# Reshaping an antibody Fv against a putative restriction endonuclease domain

The surface covered by this antibody Fv comprised a helix, the loop leading into it and several neighbouring strands. It belonged to a putative restriction endonuclease domain-containing protein from Clostridiaceae.

Target sequence: MEPNKLENSLLKEEWINNVKYMSPRPIYNHIELQGELYLQLKNYFKKSCNVSIEAALFLTKEDPTIIKSDKNSIDNLIKSKKAEVAPDVAVYCDKNQIFYRGYIGIPQLIIEVLSPSNPDDDLISKKDLYEEYGVPEYWIVSPMSKKIWIYSLVNNKYELKHSCTLNEKFNAIRFKDLEIDLSEVELIEED

Starting Fv: VH: EVQLVQSGAEVKKPGESLKISCKGSGYNFEDYAIGWVRQMPGKGLEWMGMILIVYEIIRYSPSFQGQVTISADKSITTAYLQWSSLKASDTAMYYCARGDVRQSFGRLDPWGQGTLVTVSS VL: DIVMTQTPLSSPVTLGQPASISCRSSQSLVDSGGNISLSWLQQRPGQPPRLLIYKSSTRFSGVPDRFSGSGAGTDFTLKISRVEAEDVGVYYCMQRINDPSTFGGGTKVEIK

In silico complex, binder last:
């Protein structure tokens, strides 16, 4: 998959350690998996946690309440360009993480759905970033290989806890009653 | 010590299948890519493609797309290069190399020792 | 695909004298972070390639300081300040800024 010039203005912009990454528009299979994941998570969490889709996330280990109490602290966080991402799906279980541009802090779960056009260094840099900031659970979903990988943070390092095909049900590691079933999502063939 | 060890030399006939291997040790295999490079007798280096191990993302050079299959088995820290039907023109030395893709750069280290593939009738 | 053009094809050099190898890319090798995605490889006779220089000018660990790389944008140079017998082999430039990676055609350094 390759973006063309006319779609450049629609690229997703993310910043990892002051390096800018641009992602092309998502394709059909990406959108279908992302939407279904959002729906199932939203149904499970309801009002207990916020579930986001493509929302801006400013990763920080600092207390979101403290940052939000001071406009200069918010501005500095946004301008830093150290860790500004837009996860495909994320779960936030503390209302203090919400602000007008999206989310601040560390989500409890991040899900990234792969596309054929993702830059390789972006994908590895994101895993490193989420590990560094202490995101407890991280899922990688590949419509190309029809697989999912579930990482959980153990002693500040991601350990692969489970992997399966998209036809198999699986449970989150840190939300043991959260069962996901993507088997009814119809994916189309990619050339 | 960080090492890539490739499977031994192969002598094959046209039309036969082949799967050669590249085993990594001394590092966290999932954190890196494995690239494959062809060197035809007396010729320079040609990039064939790579696999980003953690997500099993495979990227082929256009001239090799559909000609070979790149894969990996994380459980035994091994990457593979495979042909379904060899041609005499596949006679070459094949190298694997570890690539760090965390920053956009052409850093390939270490390299495997190479696997000589000879295809003749 | 980015075309990498190396010159000369062959560089016979007297022991102790300098060697200079040129590599030109068809496109800029500067990424969005300002890094130059250009590497130099050495392949001694009968051996696999090994990394000498990455990011245009950064020597890889264990590479002698007689090897230096320079250049930016599209024009790059590998220099060997004093050629030793162990420097005989073929040198390749390589880019990884765009997929697929591509190599230059190689420059053979030999002692005359």
């Amino acid at each position: 998959m390759e973006p063309n010039k006319l779609e450049n203005s629609l690229l997703k912009e993310e910043w990892i350690n002051n390096v800018k990454y641009m992602s092309p528009r998502p394709i059909y299979n990406h959108i279908e998996l992302q939407g279904e994941l959002y729906l199932q998570l939203k149904n499970y969490f309801k009002k207990s946690c916020n579930v986001s889709i493509e929302a801006a996330l400013f990763l920080t280990k600092e207390d979101p309440t403290i940052i939000k109490s001071d406009k200069n602290s918010i501005d500095n966080l946004i301008k830093s360009k150290k860790a500004e991402v837009a996860p495909d799906v994320a779960v936030y279980c503390d209302k203090n993480q919400i602000f007008y541009r999206g989310y601040i802090g560390i989500p409890q779960l991040i899900i990234e759905v792969l596309s054929p056009s993702n830059p390789d260094d972006d994908l590895i840099s994101k895993k490193d970033l989420y590990e560094e900031y202490g995101v407890p659970e991280y899922w990688i979903v590949s419509p190309m290989s029809k697989k999912i990988w579930i990482y959980s943070l153990v002693n500040n390092k991601y350990e692969l806890k489970h992997s399966c095909t998209l036809n198999e049900k699986f449970n989150a590691i840190r939300f043991k009653d959260l069962e996901i079933d993507l088997s009814e999502v119809e994916l189309i063939e990619e050339d | 010590e960080v090492q890539l060890v490739q499977s031994g030399a192969e002598v094959k006939k046209p039309g036969e299948s082949l799967k050669i291997s590249c085993k990594g040790s001394g590092y966290n295999f999932e954190d890196y890519a494995i690239g494959w490079v062809r060197q035809m007798p007396g010729k320079g280096l040609e990039w064939m493609g790579m696999i980003l191990i953690v997500y099993e993302i495979i990227r082929y050079s256009p001239s090799f797309q559909g000609q070979v299959t790149i894969s990996a088995d994380k459980s035994i820290t091994t990457a593979y290069l495979q042909w379904s039907s060899l041609k005499a023109s596949d006679t070459a030395m094949y190298y694997c190399a570890r690539g760090d893709v965390r920053q956009s750069f052409g850093r390939l280290d270490p390299w495997g020792q190479g696997t000589l593939v000879t295809v003749s009738s | 695909d980015i075309v990498m053009t190396q010159t000369p094809l062959s560089s016979p050099v007297t022991l102790g004298q300098p060697a200079s190898i040129s590599c030109r890319s068809s496109q800029s090798l500067v990424d969005s972070g300002g890094n130059i995605s250009l590497s130099w490889l050495q392949q001694r006779p009968g051996q696999p390639p090994r990394l000498l220089i990455y990011k245009s000018s950064t020597r890889f660990s264990g590479v002698p300081d007689r090897f230096s790389g320079s250049g930016a944008g599209t024009d790059f140079t590998l220099k060997i300040s004093r050629v030793e017998a162990e420097d005989v082999g073929v040198y390749y430039c390589m880019q990884r800024i765009n997929d697929p990676s591509t190599f230059g055609g190689g420059t053979k350094v030999e002692i005359k």

Nothing was measured at the bench, and every structure and effect on binding was computed. Binder residues are marked VH or VL and numbered sequentially along each chain, while target residues have no prefix. Each mutant was built from the best design so far, the incumbent, and compared with it.

## 1. VH E56L and VH R102M

Hydrophobic side chains replaced charged ones in CDR-H2 and CDR-H3. The starting Fv could not be placed reliably on the target, so the old contacts were unknown. Under these changes, predicted affinity went down. The mutant's placement was also uncertain, leaving no structural explanation, and the starting design stayed.

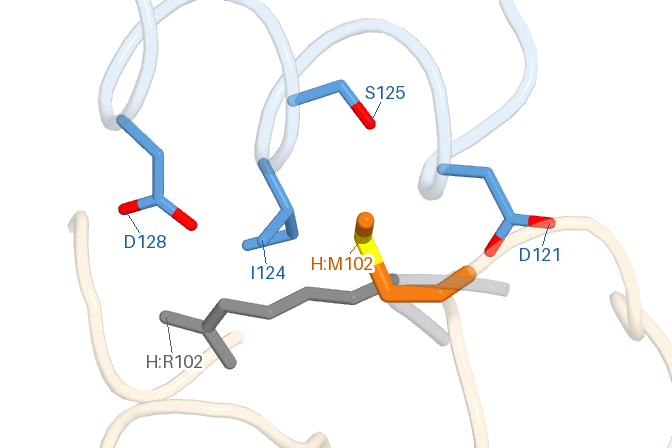
VH R102M near D121, I124, S125 and D128, with the old side chain gray, the new one orange and target residues blue. Here and below, any dashes link polar atoms that lie close in one sampled model; the discussion ignores those that don't recur across predictions.

## 2. VL S32K and VL D99N

These changes added a positive charge to CDR-L1 and removed a negative one from CDR-L3, again with no known contacts beforehand. The computed result was tighter binding, and the mutant became the incumbent.

The Fv now adopted a defined pose, with VL K32 lying against V19 and Y21 and VL N99 grazing D120. A more positive light chain plausibly suited the acidic stretch from D120 to D122.

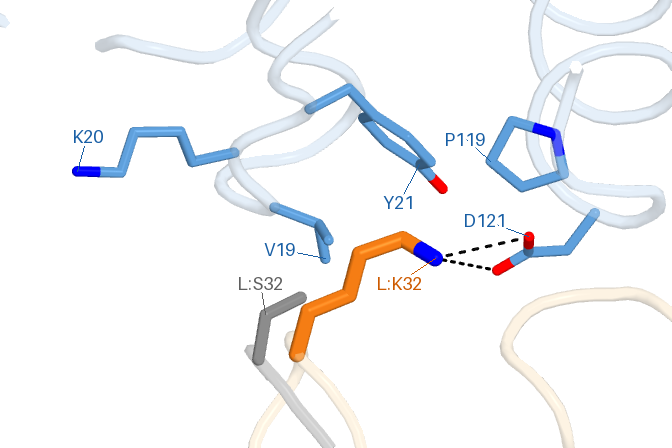
VL S32K beside V19, K20, Y21, P119 and D121.

## 3. VH L52F and VL N99D

VH L52, which rested on D120 and I124 from CDR-H2, became phenylalanine, and VL N99 beside D120 reverted to aspartate. Against the incumbent, this mutant roughly tied on predicted affinity and was not kept.

The ring touched only D120, and the aspartate made no lasting contact. Nearby, VH Y55 replaced VH E30 as hydrogen-bond partner to Y151, so gains and losses may have cancelled. The tolerated reversion hinted that VL K32 had mattered more in the previous pair.

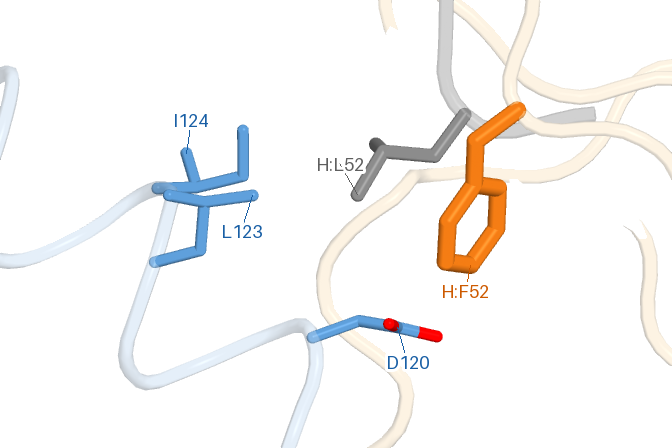
VH L52F with D120, L123 and I124.

## 4. VH Y55L, VL K32E and VL N99H

In CDR-H2, VH Y55 had contacted L114, L123 and I140 and hydrogen-bonded to the L123 backbone. VL K32 had lain on V19 and Y21, and VL N99 beside D120. For the triple mutant, the modelled strength of binding persisted, and the incumbent stayed.

The pose shifted. VH L55 settled among L123, I124, K127, I140 and Y151, VL E32 met K20, and VL H99 brushed P116 and N118. This rearrangement may have accommodated the charge reversal.

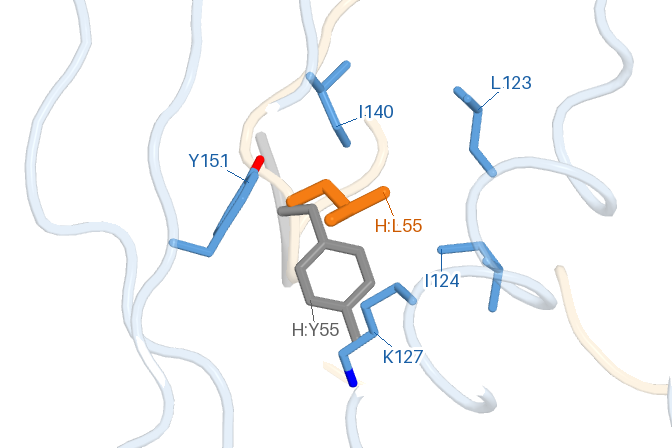
VH Y55L among L123, I124, K127, I140 and Y151, with the old binder superimposed on the new pose.

## 5. VH L52I, VL K32Y and VL N99S

The leucine on D120 and I124 became isoleucine, the lysine on V19 and Y21 tyrosine, and the asparagine near D120 serine. By prediction, these changes left the Fv binding far less tightly, and they were dropped. No reliable pose remained, so the effects of altered branching, lost charge and a shorter side chain could not be separated.

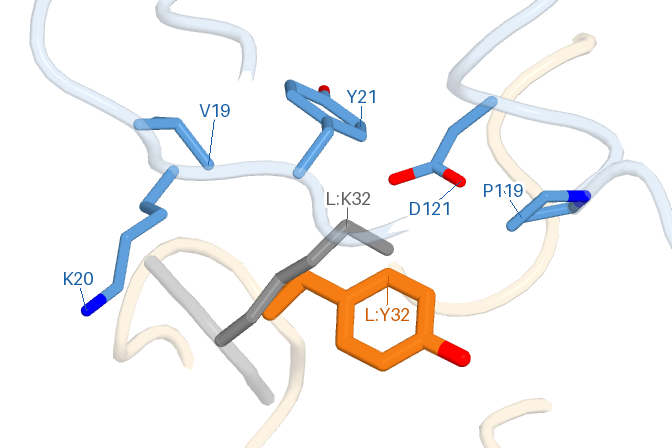
VL K32Y, superimposed on the earlier design's pose, near V19, Y21 and D121.

## 6. VH L52W and VH V54L

Two CDR-H2 side chains were enlarged: VH L52, on D120 and I124, and VH V54, on I124 and K127. Predicted affinity following these changes turned out much higher, and both were carried forward.

VH W52 spanned D120, L123 and I124, while the VH L54 backbone hydrogen-bonded to W149. VH Y55 gained packing against W149 and a hydrogen bond to Y151, although VL R96 lost its salt bridge to D120. The benefit seemed to come from reseating the loop on this largely hydrophobic patch, with neither change tested alone.

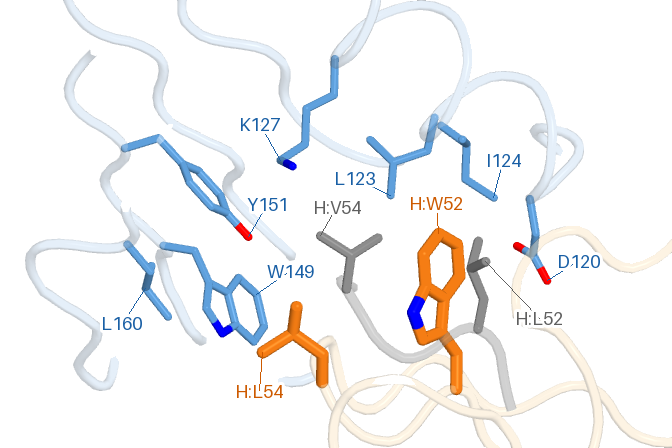
VH L52W and VH V54L with D120, L123, I124, K127, W149 and Y151.

## 7. VH L54Y and VH R59K

VH L54 had bonded to W149 through its backbone. VH R59, also in CDR-H2, had hydrogen-bonded to the backbones of P116 and N118 and formed a salt bridge with D120. Under these changes, predicted affinity fell steeply, and the incumbent stayed.

Lysine kept the backbone bonds but lost the salt bridge, suggesting that arginine's broad guanidinium group was needed to do both jobs. VH Y54 touched W149 and bonded to Y151, but the lost backbone bond to W149 may also have been costly.

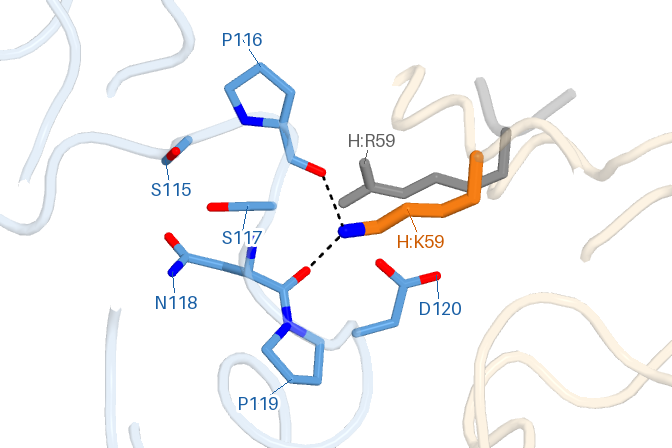
VH R59K beside the target segment from S115 to D120.

## 8. VH W52L, VH Q103L and VL K32R

VH W52 had covered D120, L123 and I124, and the backbone of VH Q103 in CDR-H3 had bonded to D121. VL K32, on V19 and Y21, by now also paired with D122. The computed result was essentially unaltered binding, and the changes were not kept.

VH L52 made no persistent contact, but VH L103 retained the backbone bond and reached D120, while VL R32 preserved the lysine's contacts and added P119. Either these additions compensated, or the tryptophan was dispensable.

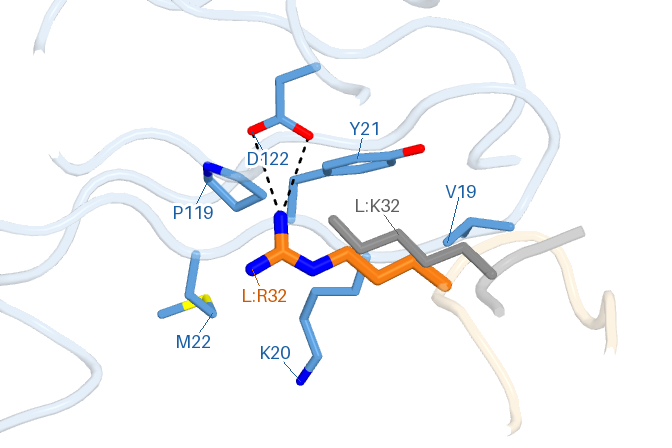
VL K32R with V19, Y21, P119 and D122.

## 9. VH Y55P and VH R59N

VH Y55 had nestled against L123, I140, W149 and Y151, while VH R59 held P116, N118 and D120. Against the incumbent, this mutant lost heavily on predicted affinity and was discarded.

It could not be placed with confidence. Proline removed the aromatic ring and may have distorted the loop, and asparagine probably lacked the reach and charge to replace arginine.

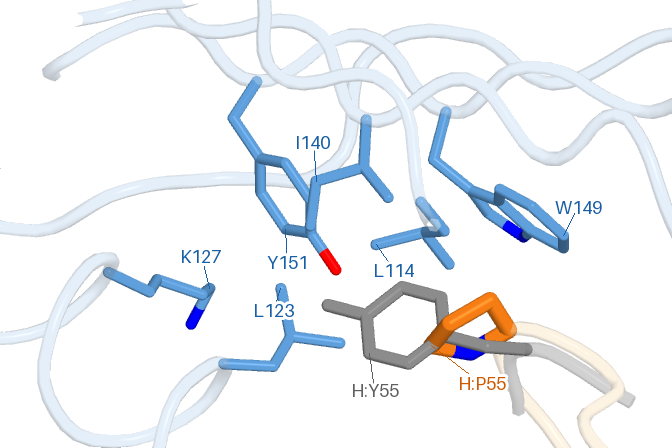
VH Y55P, superimposed on the earlier design's pose, among L123, I140, W149 and Y151.

## 10. VH Y55W and VH R59F

Here the tyrosine bonded to Y151 became tryptophan, and the arginine paired with D120 became phenylalanine. For this mutant, the modelled strength of binding shrank greatly, leaving the incumbent in place.

VH W55 still occupied the hydrophobic patch and bonded to Y151, but VH F59 only skimmed N118. Losing the arginine's polar bonds was a likely cause. In addition, VL K32 lost its salt bridge to D122, and VL D31 approached the similarly charged D121.

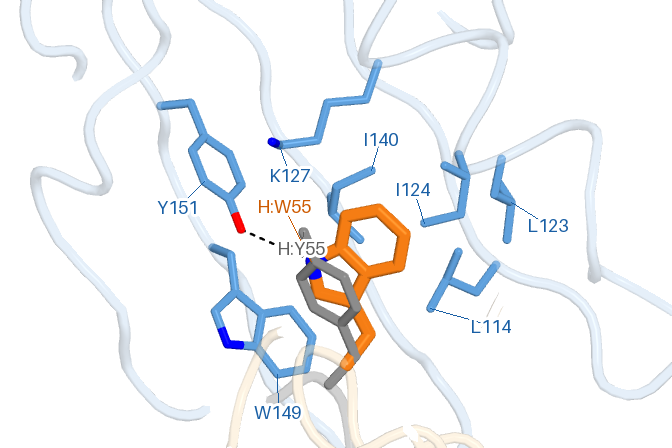
VH Y55W with L123, I124, K127, I140, W149 and Y151.

## 11. VH Y55W and VH E56Q

Tryptophan again replaced the tyrosine in the hydrophobic patch, while neighbouring VH E56, which touched S145 and paired with K147, lost its charge. Predicted affinity following these changes turned out much lower, and neither was kept.

VH Q56 only grazed S145 and K147, without the salt bridge. VH W55 remained packed, yet VL D31 again approached D121. The larger ring may therefore have disturbed the interface in both mutants, adding to the loss of charge pairing.

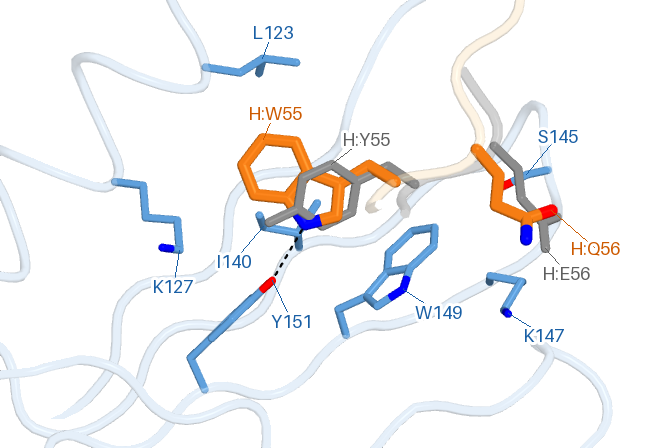
VH Y55W and VH E56Q with L123, I140, S145, K147, W149 and Y151.

## 12. VH W52Y and VH L54F

The tryptophan across D120, L123 and I124 became tyrosine, and the leucine whose backbone bonded to W149 became phenylalanine. Under these changes, predicted affinity dropped sharply, and the incumbent stayed.

There was no dependable pose to inspect. Both mutants with an aromatic at VH 54 had fared badly, suggesting a poor fit for rings, though each carried a second change.

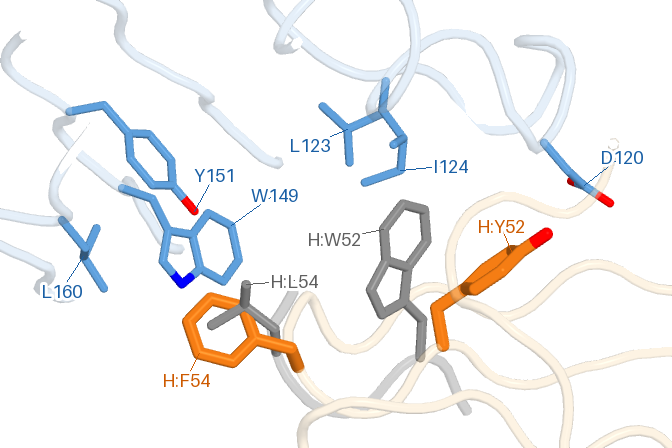
VH W52Y and VH L54F near D120, L123, I124, W149 and Y151.

## 13. VL G33K and VL S37L

Neither of these CDR-L1 positions had been in sustained contact with the target. The computed result was tighter binding, and the mutant became the incumbent.

VL K33 lay against V19, formed a salt bridge with D121 and hydrogen-bonded to S125. VH F105 also met D120, although VH Q103 lost its bond to D121 and VH R102 neared the positive K127. The lysine's reach to the acidic helix was the likeliest explanation, but VL L37, still without steady contact, could have helped indirectly.

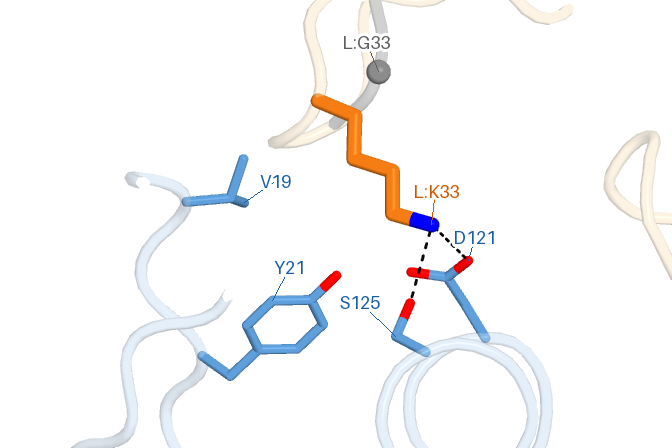
VL G33K with V19, Y21, D121 and S125.

## 14. VH I58L and VL S56A

These conservative changes fell in CDR-H2 and CDR-L2, at positions with no regular target partner. Against the incumbent, the mutant roughly tied on predicted affinity and was set aside. Neither new residue engaged the target, consistent with the tie, and separating VH R102 from K127 brought no evident benefit.

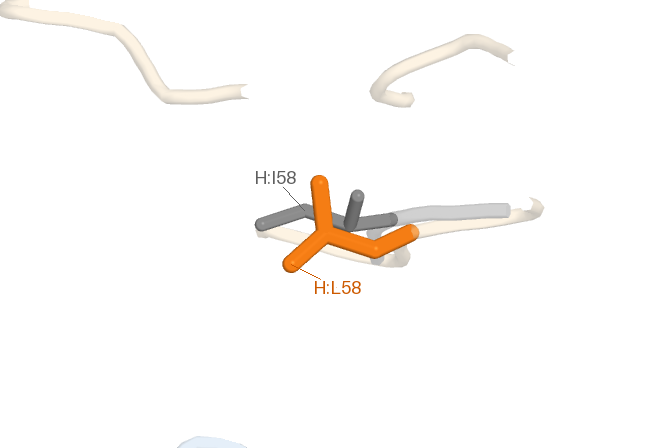
VH I58L, with no target residue close enough to be drawn.

## 15. VH E30T, VH G99A and VL R96Y

These residues, in CDR-H1, CDR-H3 and CDR-L3 respectively, had no stable target contacts in the incumbent. For the triple mutant, the modelled strength of binding grew, and all three changes were kept.

The new residues made no lasting contacts either, so the interface did not explain the gain. An effect on loop conformation was possible but unproven.

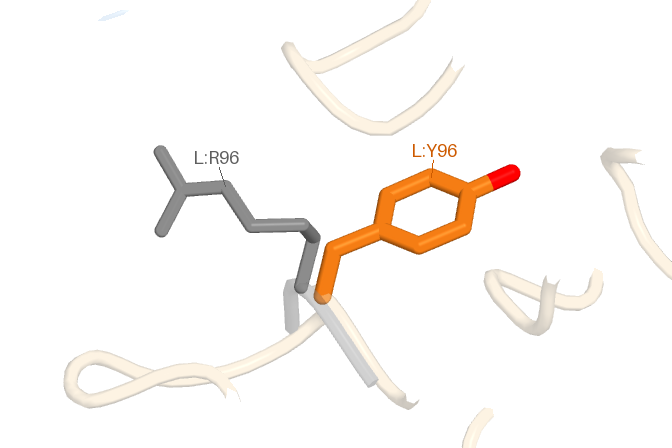
VL R96Y, with no target residue near enough to show.

## What the predictions favored

Mutant 15 was the best design, with far stronger predicted binding than the start and a confidently modelled interface. It carried VH E30T, VH L52W, VH V54L and VH G99A, together with VL S32K, VL G33K, VL S37L, VL R96Y and VL D99N.

Final Fv: VH: EVQLVQSGAEVKKPGESLKISCKGSGYNFTDYAIGWVRQMPGKGLEWMGMIWILYEIIRYSPSFQGQVTISADKSITTAYLQWSSLKASDTAMYYCARADVRQSFGRLDPWGQGTLVTVSS VL: DIVMTQTPLSSPVTLGQPASISCRSSQSLVDKKGNILLSWLQQRPGQPPRLLIYKSSTRFSGVPDRFSGSGAGTDFTLKISRVEAEDVGVYYCMQYINNPSTFGGGTKVEIK

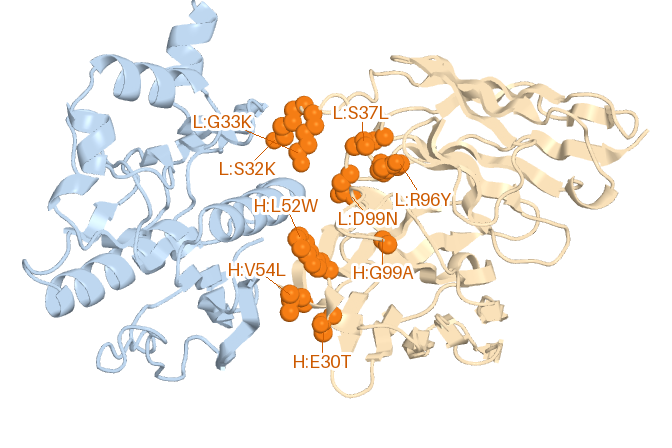
The whole final complex, with the target pale blue, the binder pale orange and side chains that differ from the start as orange spheres.

The predictions favored a CDR-H2 that combined hydrophobic packing with matched charges. VH W52 covered D120, L123 and I124, the VH L54 backbone bonded to W149, and VH Y55 sat against L123, I140 and W149 while bonding to Y151. Leucine was tolerated at VH 52 or VH 55 alongside other changes. Around this core, the preferred residues were an acid at VH 56 for K147 and arginine at VH 59 for P116, N118 and D120.

In CDR-H3, VH V101 and VH R102 covered I124, VH R102 paired with D128, and VH F105 rested on D120. In CDR-L1, long positive side chains at VL 32 and VL 33 suited V19 and the acids D122 and D121, although glutamate at VL 32 had been tolerated in a shifted pose.

The predictions disfavored mutants that replaced VH R59, neutralised VH E56, put an aromatic at VH 54, or put proline or tryptophan at VH 55. Each of those changes came with another, so their individual costs remained inferences.